# Mutating a minibinder against a DUF3572 domain-containing protein

The surface that this binder covers is built mostly from helices, with a short stretch of loop, and mixes hydrophobic side chains with polar and acidic ones. It belongs to the target, a DUF3572 domain-containing protein from Alphaproteobacteria.

Target sequence: MKQEQAEVIALQAITFISSEERALHGFLAQSGAGIDDLQSNLTDPAFLAGILDFLLSDESALLVFCEQAEIEPQLIVSARRALPGAENLWDG

Starting minibinder, 88 residues: SKSNGKKYLKLMLRHFMKTGMLDNLLKLSRRAAKRKDKELQKTLMQAAVVLGRLAGFKKEAEDVKEAIESGEITFEDFLEIVEEVHAQ

The two are predicted to dock like this:
Amino acid sequence: MKQEQAEVIALQAITFISSEERALHGFLAQSGAGIDDLQSNLTDPAFLAGILDFLLSDESALLVFCEQAEIEPQLIVSARRALPGAENLWDG
Amino acid sequence: SKSNGKKYLKLMLRHFMKTGMLDNLLKLSRRAAKRKDKELQKTLMQAAVVLGRLAGFKKEAEDVKEAIESGEITFEDFLEIVEEVHAQ
Repeated sequence: MKQEQAEVIALQAITFISSEERALHGFLAQSGAGIDDLQSNLTDPAFLAGILDFLLSDESALLVFCEQAEIEPQLIVSARRALPGAENLWDG
Repeated sequence: SKSNGKKYLKLMLRHFMKTGMLDNLLKLSRRAAKRKDKELQKTLMQAAVVLGRLAGFKKEAEDVKEAIESGEITFEDFLEIVEEVHAQ
């Protein structure tokens, strides 16, 4: 998956989290982020990766998001891998 | 047309200028236009609506959402307005 596709998926995740009160509070509680971080970091791939990390850690939120966005859950894993801080099997 | 969608979009974007979100939105919107990425274009407009609602512009964001869904605000209009507000 290209990083640009992963960024689109992460932006969709931001809109889901921001519009779902329980998901929003869960993200803020787990990350220590404030609401202003959601507004300030849309172009920061590391922040976008953190959004996907939240979804991958919260199965209930992940399944609701994937159903609403019509995205297979495995595609979220692929998107996370394309963003910074992912474990790389890079051997070179 | 007769909705306040574009007016309210400008209002919300001026608020985003204070938090630095406008710069981010402009950068992403120009990228989406250059690459003809229709999914990113739709996502950016939806993000502006949702983040505006979260910032306290609940009625304004609903009018913007309706204008986008009806086609009154196209992505080309959205980008033009983002650029206009950013130039202020």

All structures and binding effects here are computed, not measured. Each mutant is made from the best design so far and compared with it, and only improvements are carried forward.

## R35V

Binder Arg35 lies in helix 2. Its contacts are unknown, because the starting design cannot be placed reliably on the target. Does R35V favour or disfavour binding?

Prediction: It disfavours binding, so arginine stays. The mutant cannot be placed reliably either, leaving no contacts to explain the drop.

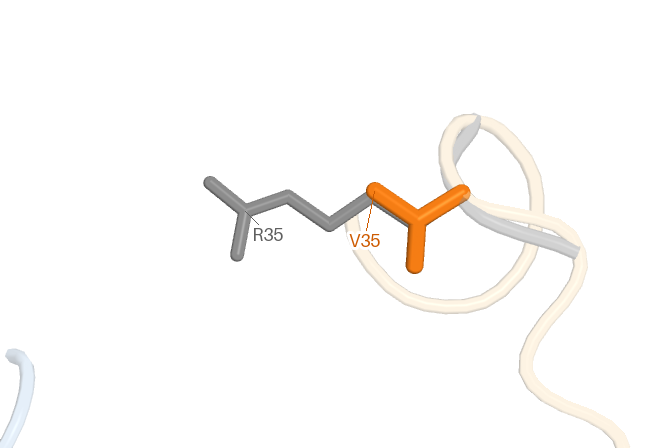
R35V, with the old binder laid onto the new pose, the old side chain gray and the new one orange; target residues, blue in close-ups, are too distant to appear here. Dashes in these pictures mark polar contacts in a single prediction; the description keeps to bonds found in a majority of the models.

## A47M

Binder Ala47 sits in helix 3, likewise with no known contacts. Is A47M tolerated without loss of affinity?

Prediction: Yes, and modelled affinity even improves greatly. The binder now takes a well-defined position, with Met47 against target Leu11 and Leu42. The long, nonpolar side chain probably anchors it in a hydrophobic patch that alanine cannot reach. A47M is carried forward.

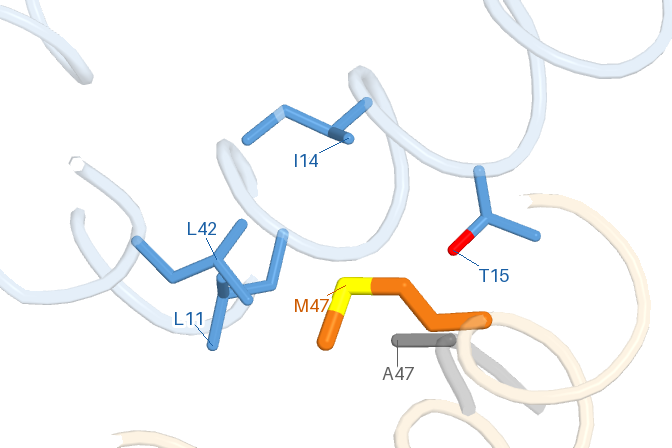
A47M with target Leu11, Ile14, Thr15 and Leu42.

## T19Q

Binder Thr19, in helix 1, rests against target Gln39 and hydrogen-bonds to it. In which direction does T19Q push binding?

Prediction: Sharply downward. The binder's placement becomes uncertain. Glutamine can also form hydrogen bonds, but its extra length may put the polar group in an unsuitable spot. Thr19 stays.

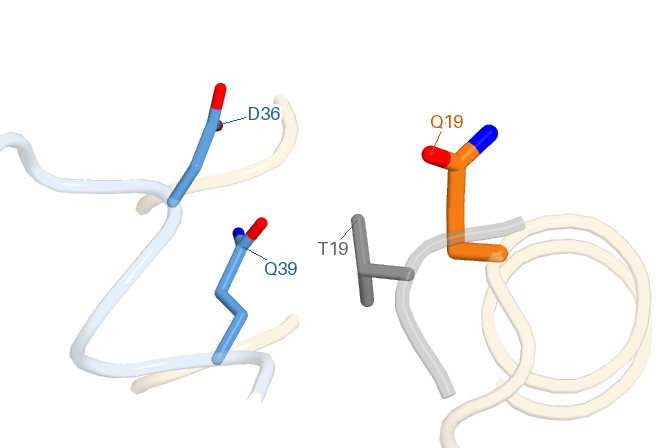
T19Q with target Asp36 and Gln39.

## N24L

Binder Asn24, in helix 2, touches target Leu42 and Thr43 and hydrogen-bonds to Thr43 and the Ser40 backbone. Does N24L compromise recognition of the target?

Prediction: Yes, severely, and no dependable complex emerges. Leucine is close to asparagine in size, but its side chain cannot hydrogen-bond, which suggests that polarity matters here. Asn24 stays.

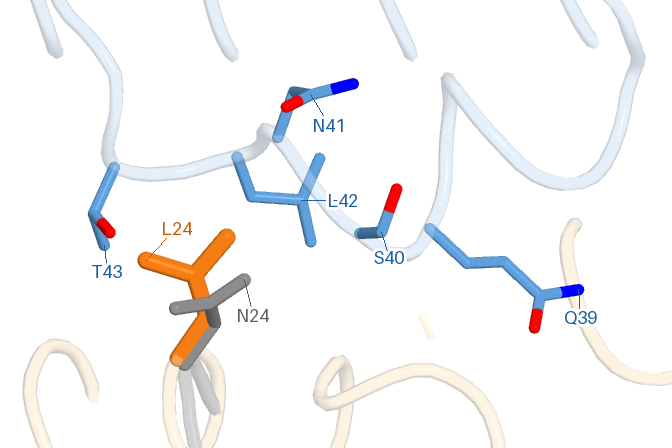
N24L, laid onto the earlier design's pose, with target Gln39 through Thr43.

## Q46S

Binder Gln46, in helix 3, only grazes target Thr15. How does Q46S rate as a modification to binding?

Prediction: Neutral, most likely. Serine brushes the same residue, so neither side chain seems to contribute much. The mutation is not kept.

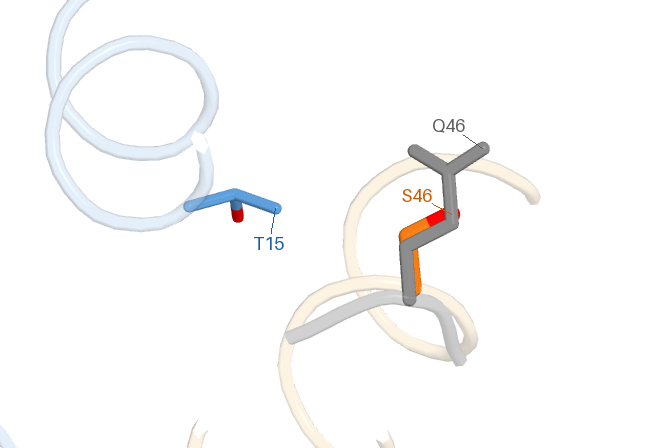
Q46S with target Thr15.

## L40M

Binder Leu40, in helix 3, sits against target Val8. What is the impact of L40M on binding strength?

Prediction: Computed binding strength falls steeply, and the binder no longer docks convincingly. Both residues are hydrophobic, so leucine's branched shape may matter in a way that flexible methionine cannot reproduce. Leu40 stays.

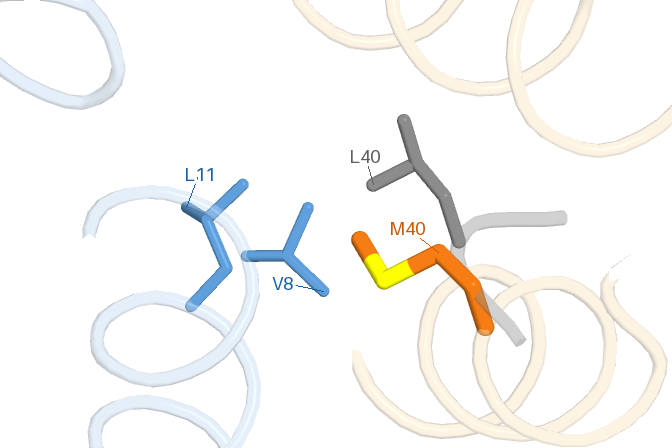
L40M with target Val8 and Leu11.

## M21D

Binder Met21, in helix 2, lies against target Gln39 and Leu42. Does M21D favour or disfavour binding?

Prediction: It strongly disfavours binding. Asp21 makes only a backbone hydrogen bond to target Gln39. Binder Thr19 loses its hold on that residue, although binder Leu54 reaches target Ile35. A short, charged side chain is probably a poor neighbour for target Leu42. Met21 stays.

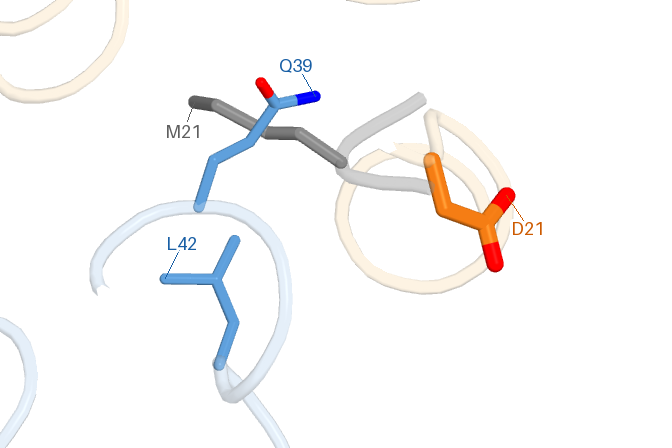
M21D with target Gln39 and Leu42.

## L54Q

Binder Leu54, in helix 3, contacts target Ser18 and Leu24. Is L54Q tolerated without loss of affinity?

Prediction: No, affinity is expected to fall. Gln54 trades that packing for a hydrogen bond to the target's Ser18 backbone. Binder Thr19 shifts its packing from target Gln39 to Asp36, and binder Asn24 bonds to the Gln39 backbone. The new bonds apparently do not repay the lost nonpolar contact, and Leu54 stays.

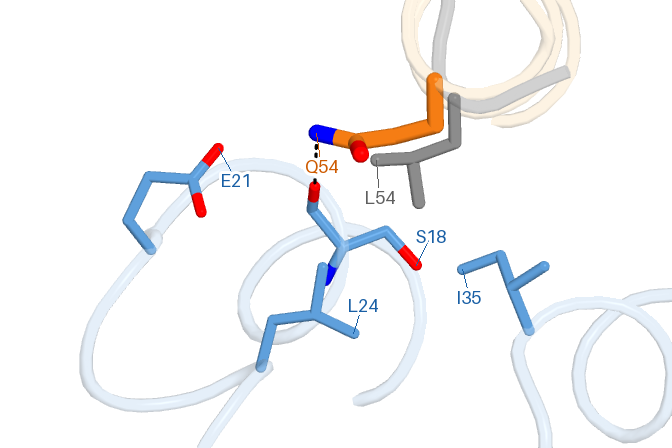
L54Q with target Ser18, Glu21, Leu24 and Ile35.

## E39I

Binder Glu39, in helix 3, touches target Gln12 and hydrogen-bonds to it. In which direction does E39I push binding?

Prediction: Upward. Ile39 keeps the contact without the hydrogen bond. Binder Met47 now also reaches target Ile14, and binder Asn24 bonds to the backbone of target Gln39. Isoleucine may help because it sheds water more cheaply than a charged group, or because it seats the helix better. E39I joins A47M in the best design so far.

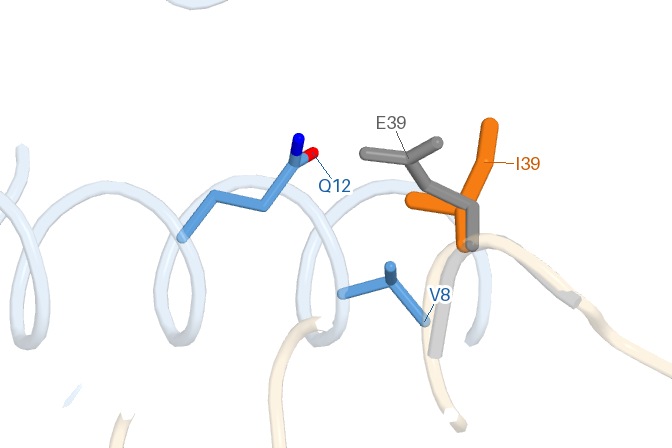
E39I with target Val8 and Gln12.

## M47F

Binder Met47 now nestles among target Leu11, Ile14 and Leu42. Does M47F compromise recognition of the target?

Prediction: Yes, recognition is badly compromised. The ring keeps target Ile14 and Leu42 but exchanges Leu11 for Thr15. Binder Phe16, Asn24 and Leu54 lose their packing with target Gln39, Leu42 and Ser18, respectively. The patch seems to need more reach than alanine offers and more flexibility than a ring allows. Met47 stays.

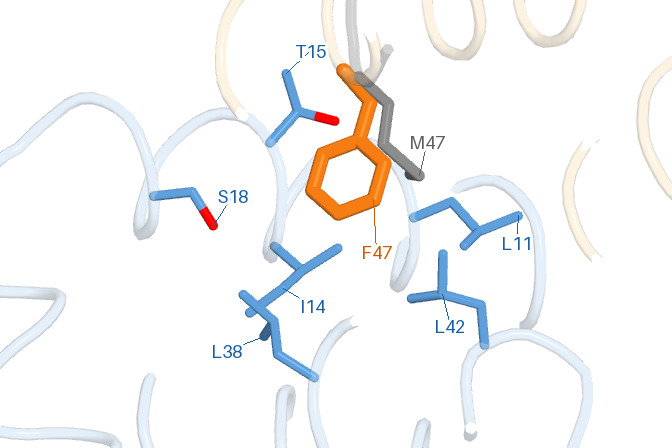
M47F with target Leu11, Ile14, Thr15, Ser18, Leu38 and Leu42.

## M21F

Binder Met21 leans from helix 2 onto target Gln39 and Leu42. How does M21F rate as a modification to binding?

Prediction: Neutral, most likely. Phe21 keeps both partners, though binder Asn24 parts from target Thr43. Taken with M21D, this suggests that the position needs nonpolar bulk more than one exact shape. Methionine is retained.

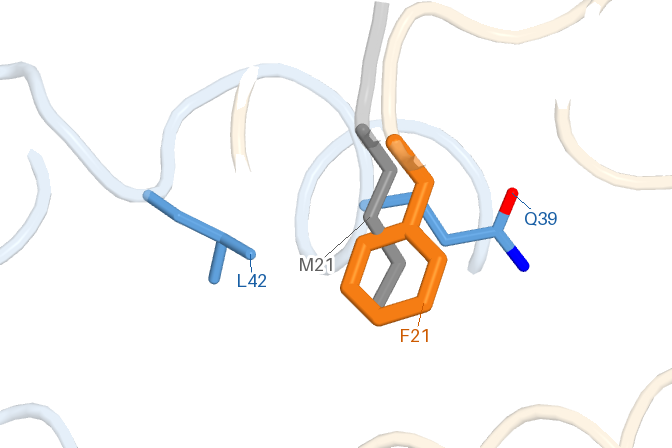
M21F with target Gln39 and Leu42.

## R53T

Binder Arg53, in helix 3, has no lasting contact with the target. What is the impact of R53T on binding strength?

Prediction: Modelled binding strength is essentially unaffected. Threonine finds no partner either, so shortening the side chain and removing its charge probably leaves the interface alone. Arg53 stays.

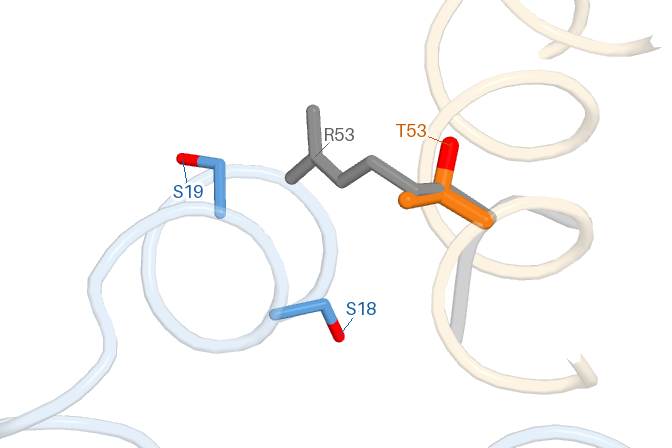
R53T with target Ser18 and Ser19.

## R53K

Lysine preserves the positive charge of the same unengaged binder residue, Arg53. Does R53K favour or disfavour binding?

Prediction: It does neither. Lys53 also forms no persistent contact, supporting the view that this position contributes little. The mutation is not kept.

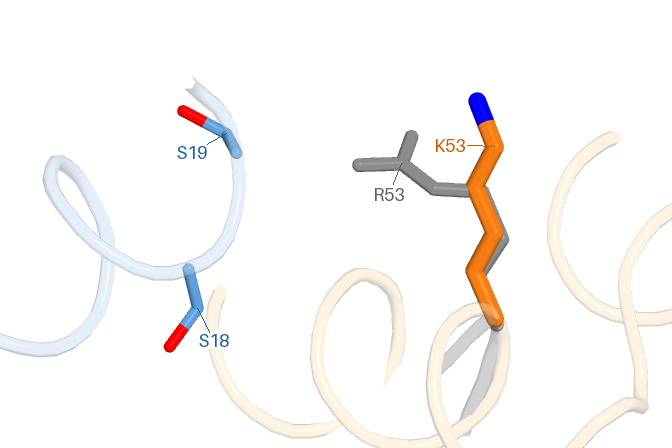
R53K with target Ser18 and Ser19.

## L54F

Binder Leu54 still meets target Ser18 and Leu24 from helix 3. Is L54F tolerated without loss of affinity?

Prediction: No, the computed loss is large. Phe54 keeps both partners and adds target Ile35, while binder Met47 gains target Thr15. However, binder Phe16 and Thr19 both let go of target Gln39. The bulkier ring may tilt helix 1 away from the target. Leu54 stays.

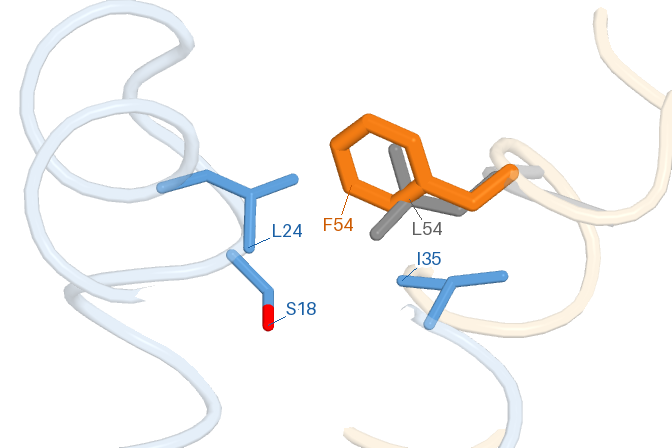
L54F with target Ser18, Leu24 and Ile35.

## D37S

Binder Asp37, in the loop between helices 2 and 3, makes only glancing contact with target Val8. In which direction does D37S push binding?

Prediction: Nowhere; it stays about level. Ser37 has no consistent target partner, and the lost contact is probably too slight to matter. Asp37 stays.

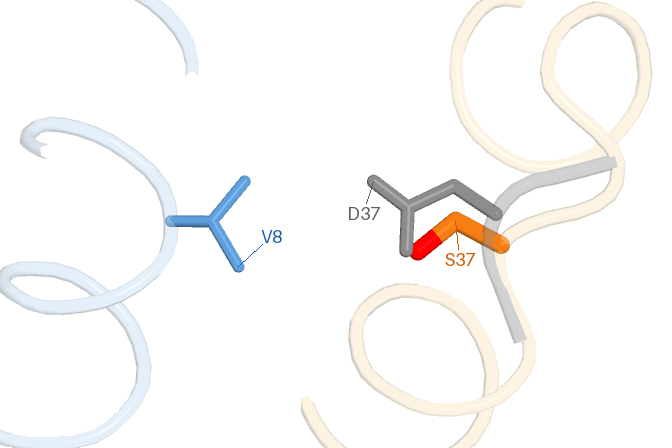
D37S with target Val8.

## L51F

Binder Leu51, in helix 3, rests on target Leu38. Does L51F compromise recognition of the target?

Prediction: No, recognition improves. Phe51 keeps target Leu38 and extends to Ile14, Ser18, Ile35 and Gln39. Binder Phe16 loses target Gln39 and binder Asn24 loses target Thr43, but the ring appears to outweigh this by filling a largely hydrophobic hollow. L51F is carried forward.

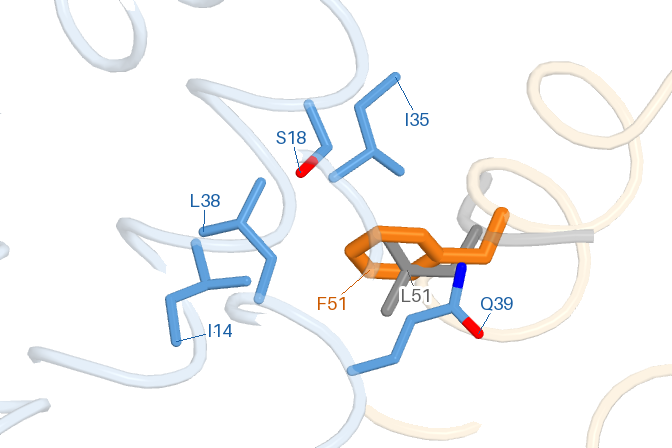
L51F with target Ile14, Ser18, Ile35, Leu38 and Gln39.

## L40W

Binder Leu40, early in helix 3, remains against target Val8. How does L40W rate as a modification to binding?

Prediction: Harmful, most likely. Trp40 spreads over target Glu4, Val8 and Leu11, and binder Arg31 gains salt bridges to target Glu4 and Glu7, but binder Ile39 loses target Gln12. As with L40M, leucine's particular fit seems hard to replace, even with added contacts. Leu40 stays.

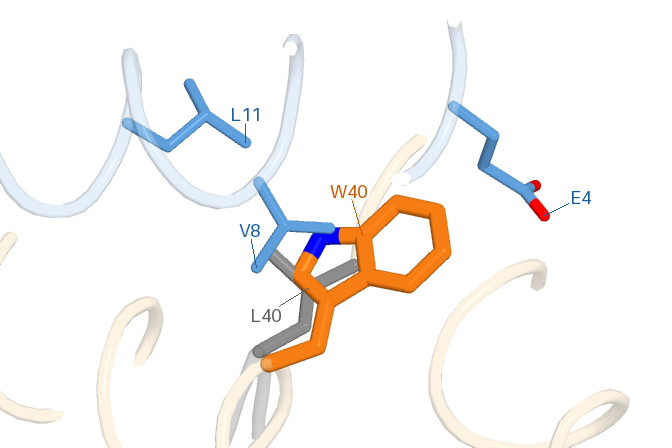
L40W with target Glu4, Val8 and Leu11.

## N24H

Binder Asn24 now hydrogen-bonds to the target backbone at Gln39 and Ser40 and touches Leu42. What is the impact of N24H on binding strength?

Prediction: Expected binding strength is about the same. His24 contacts target Ser40, Leu42 and Thr43, bonding to the Ser40 backbone and to Thr43. Binder Arg31 gains a salt bridge to target Glu7. Unlike leucine, histidine preserves hydrogen bonding, which probably explains the tolerance. Asn24 is retained.

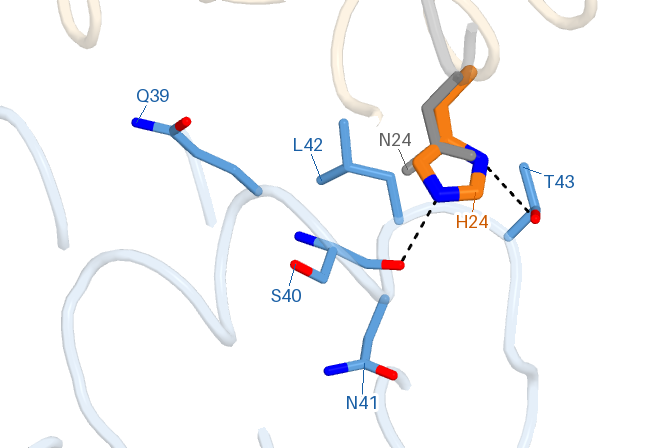
N24H with target Gln39 through Thr43.

## D37V

Binder Asp37 still just skims target Val8 from its loop. Does D37V favour or disfavour binding?

Prediction: It does neither. Although nonpolar, Val37 does not settle on the target, and a new salt bridge from binder Arg31 to target Glu7 brings no evident benefit. As with D37S, the position looks peripheral. Asp37 stays.

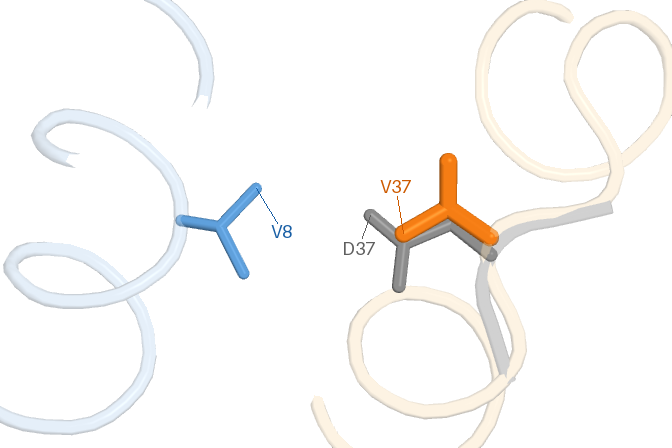
D37V with target Val8.

## A47M+E39I+L51F

The best design overall carries A47M+E39I+L51F. It is predicted to bind far better than the starting design, with a confidently modelled interface.

Final sequence: SKSNGKKYLKLMLRHFMKTGMLDNLLKLSRRAAKRKDKILQKTLMQMAVVFGRLAGFKKEAEDVKEAIESGEITFEDFLEIVEEVHAQ

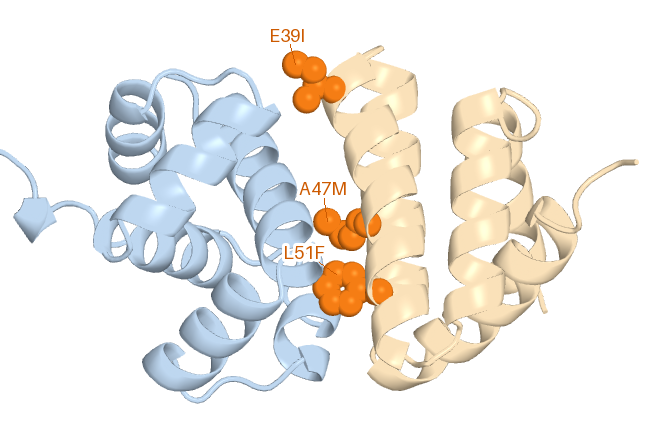
The final complex, with the target pale blue, the binder pale orange and the side chains of A47M+E39I+L51F as orange spheres.

## What this target wants from a binder

The predictions favour a closely fitted hydrophobic face on binder helix 3. At its centre are flexible Met47, against target Leu11 and Leu42, and aromatic Phe51, among target Ile14, Ile35 and Leu38. Leucine is preferred at binder positions 40 and 54, facing target Val8 and Leu24 respectively, and isoleucine outranks glutamate at position 39, beside target Gln12.

Around target Gln39 and the following loop, they favour threonine at binder position 19, a large nonpolar residue at 21, and a hydrogen-bonding asparagine or histidine at 24. Binder Arg35 is preferred to valine, possibly because of the salt bridge it makes with target Glu4 in the final model. Binder positions 37, 46 and 53 are indifferent to the substitutions tried.

The predictions argue against phenylalanine at binder position 47 or 54, glutamine at 19 or 54, methionine or tryptophan at 40, aspartate at 21 and leucine at 24. Extra bulk appears to pay only where the target has room for it, and added contacts alone do not ensure better predicted binding.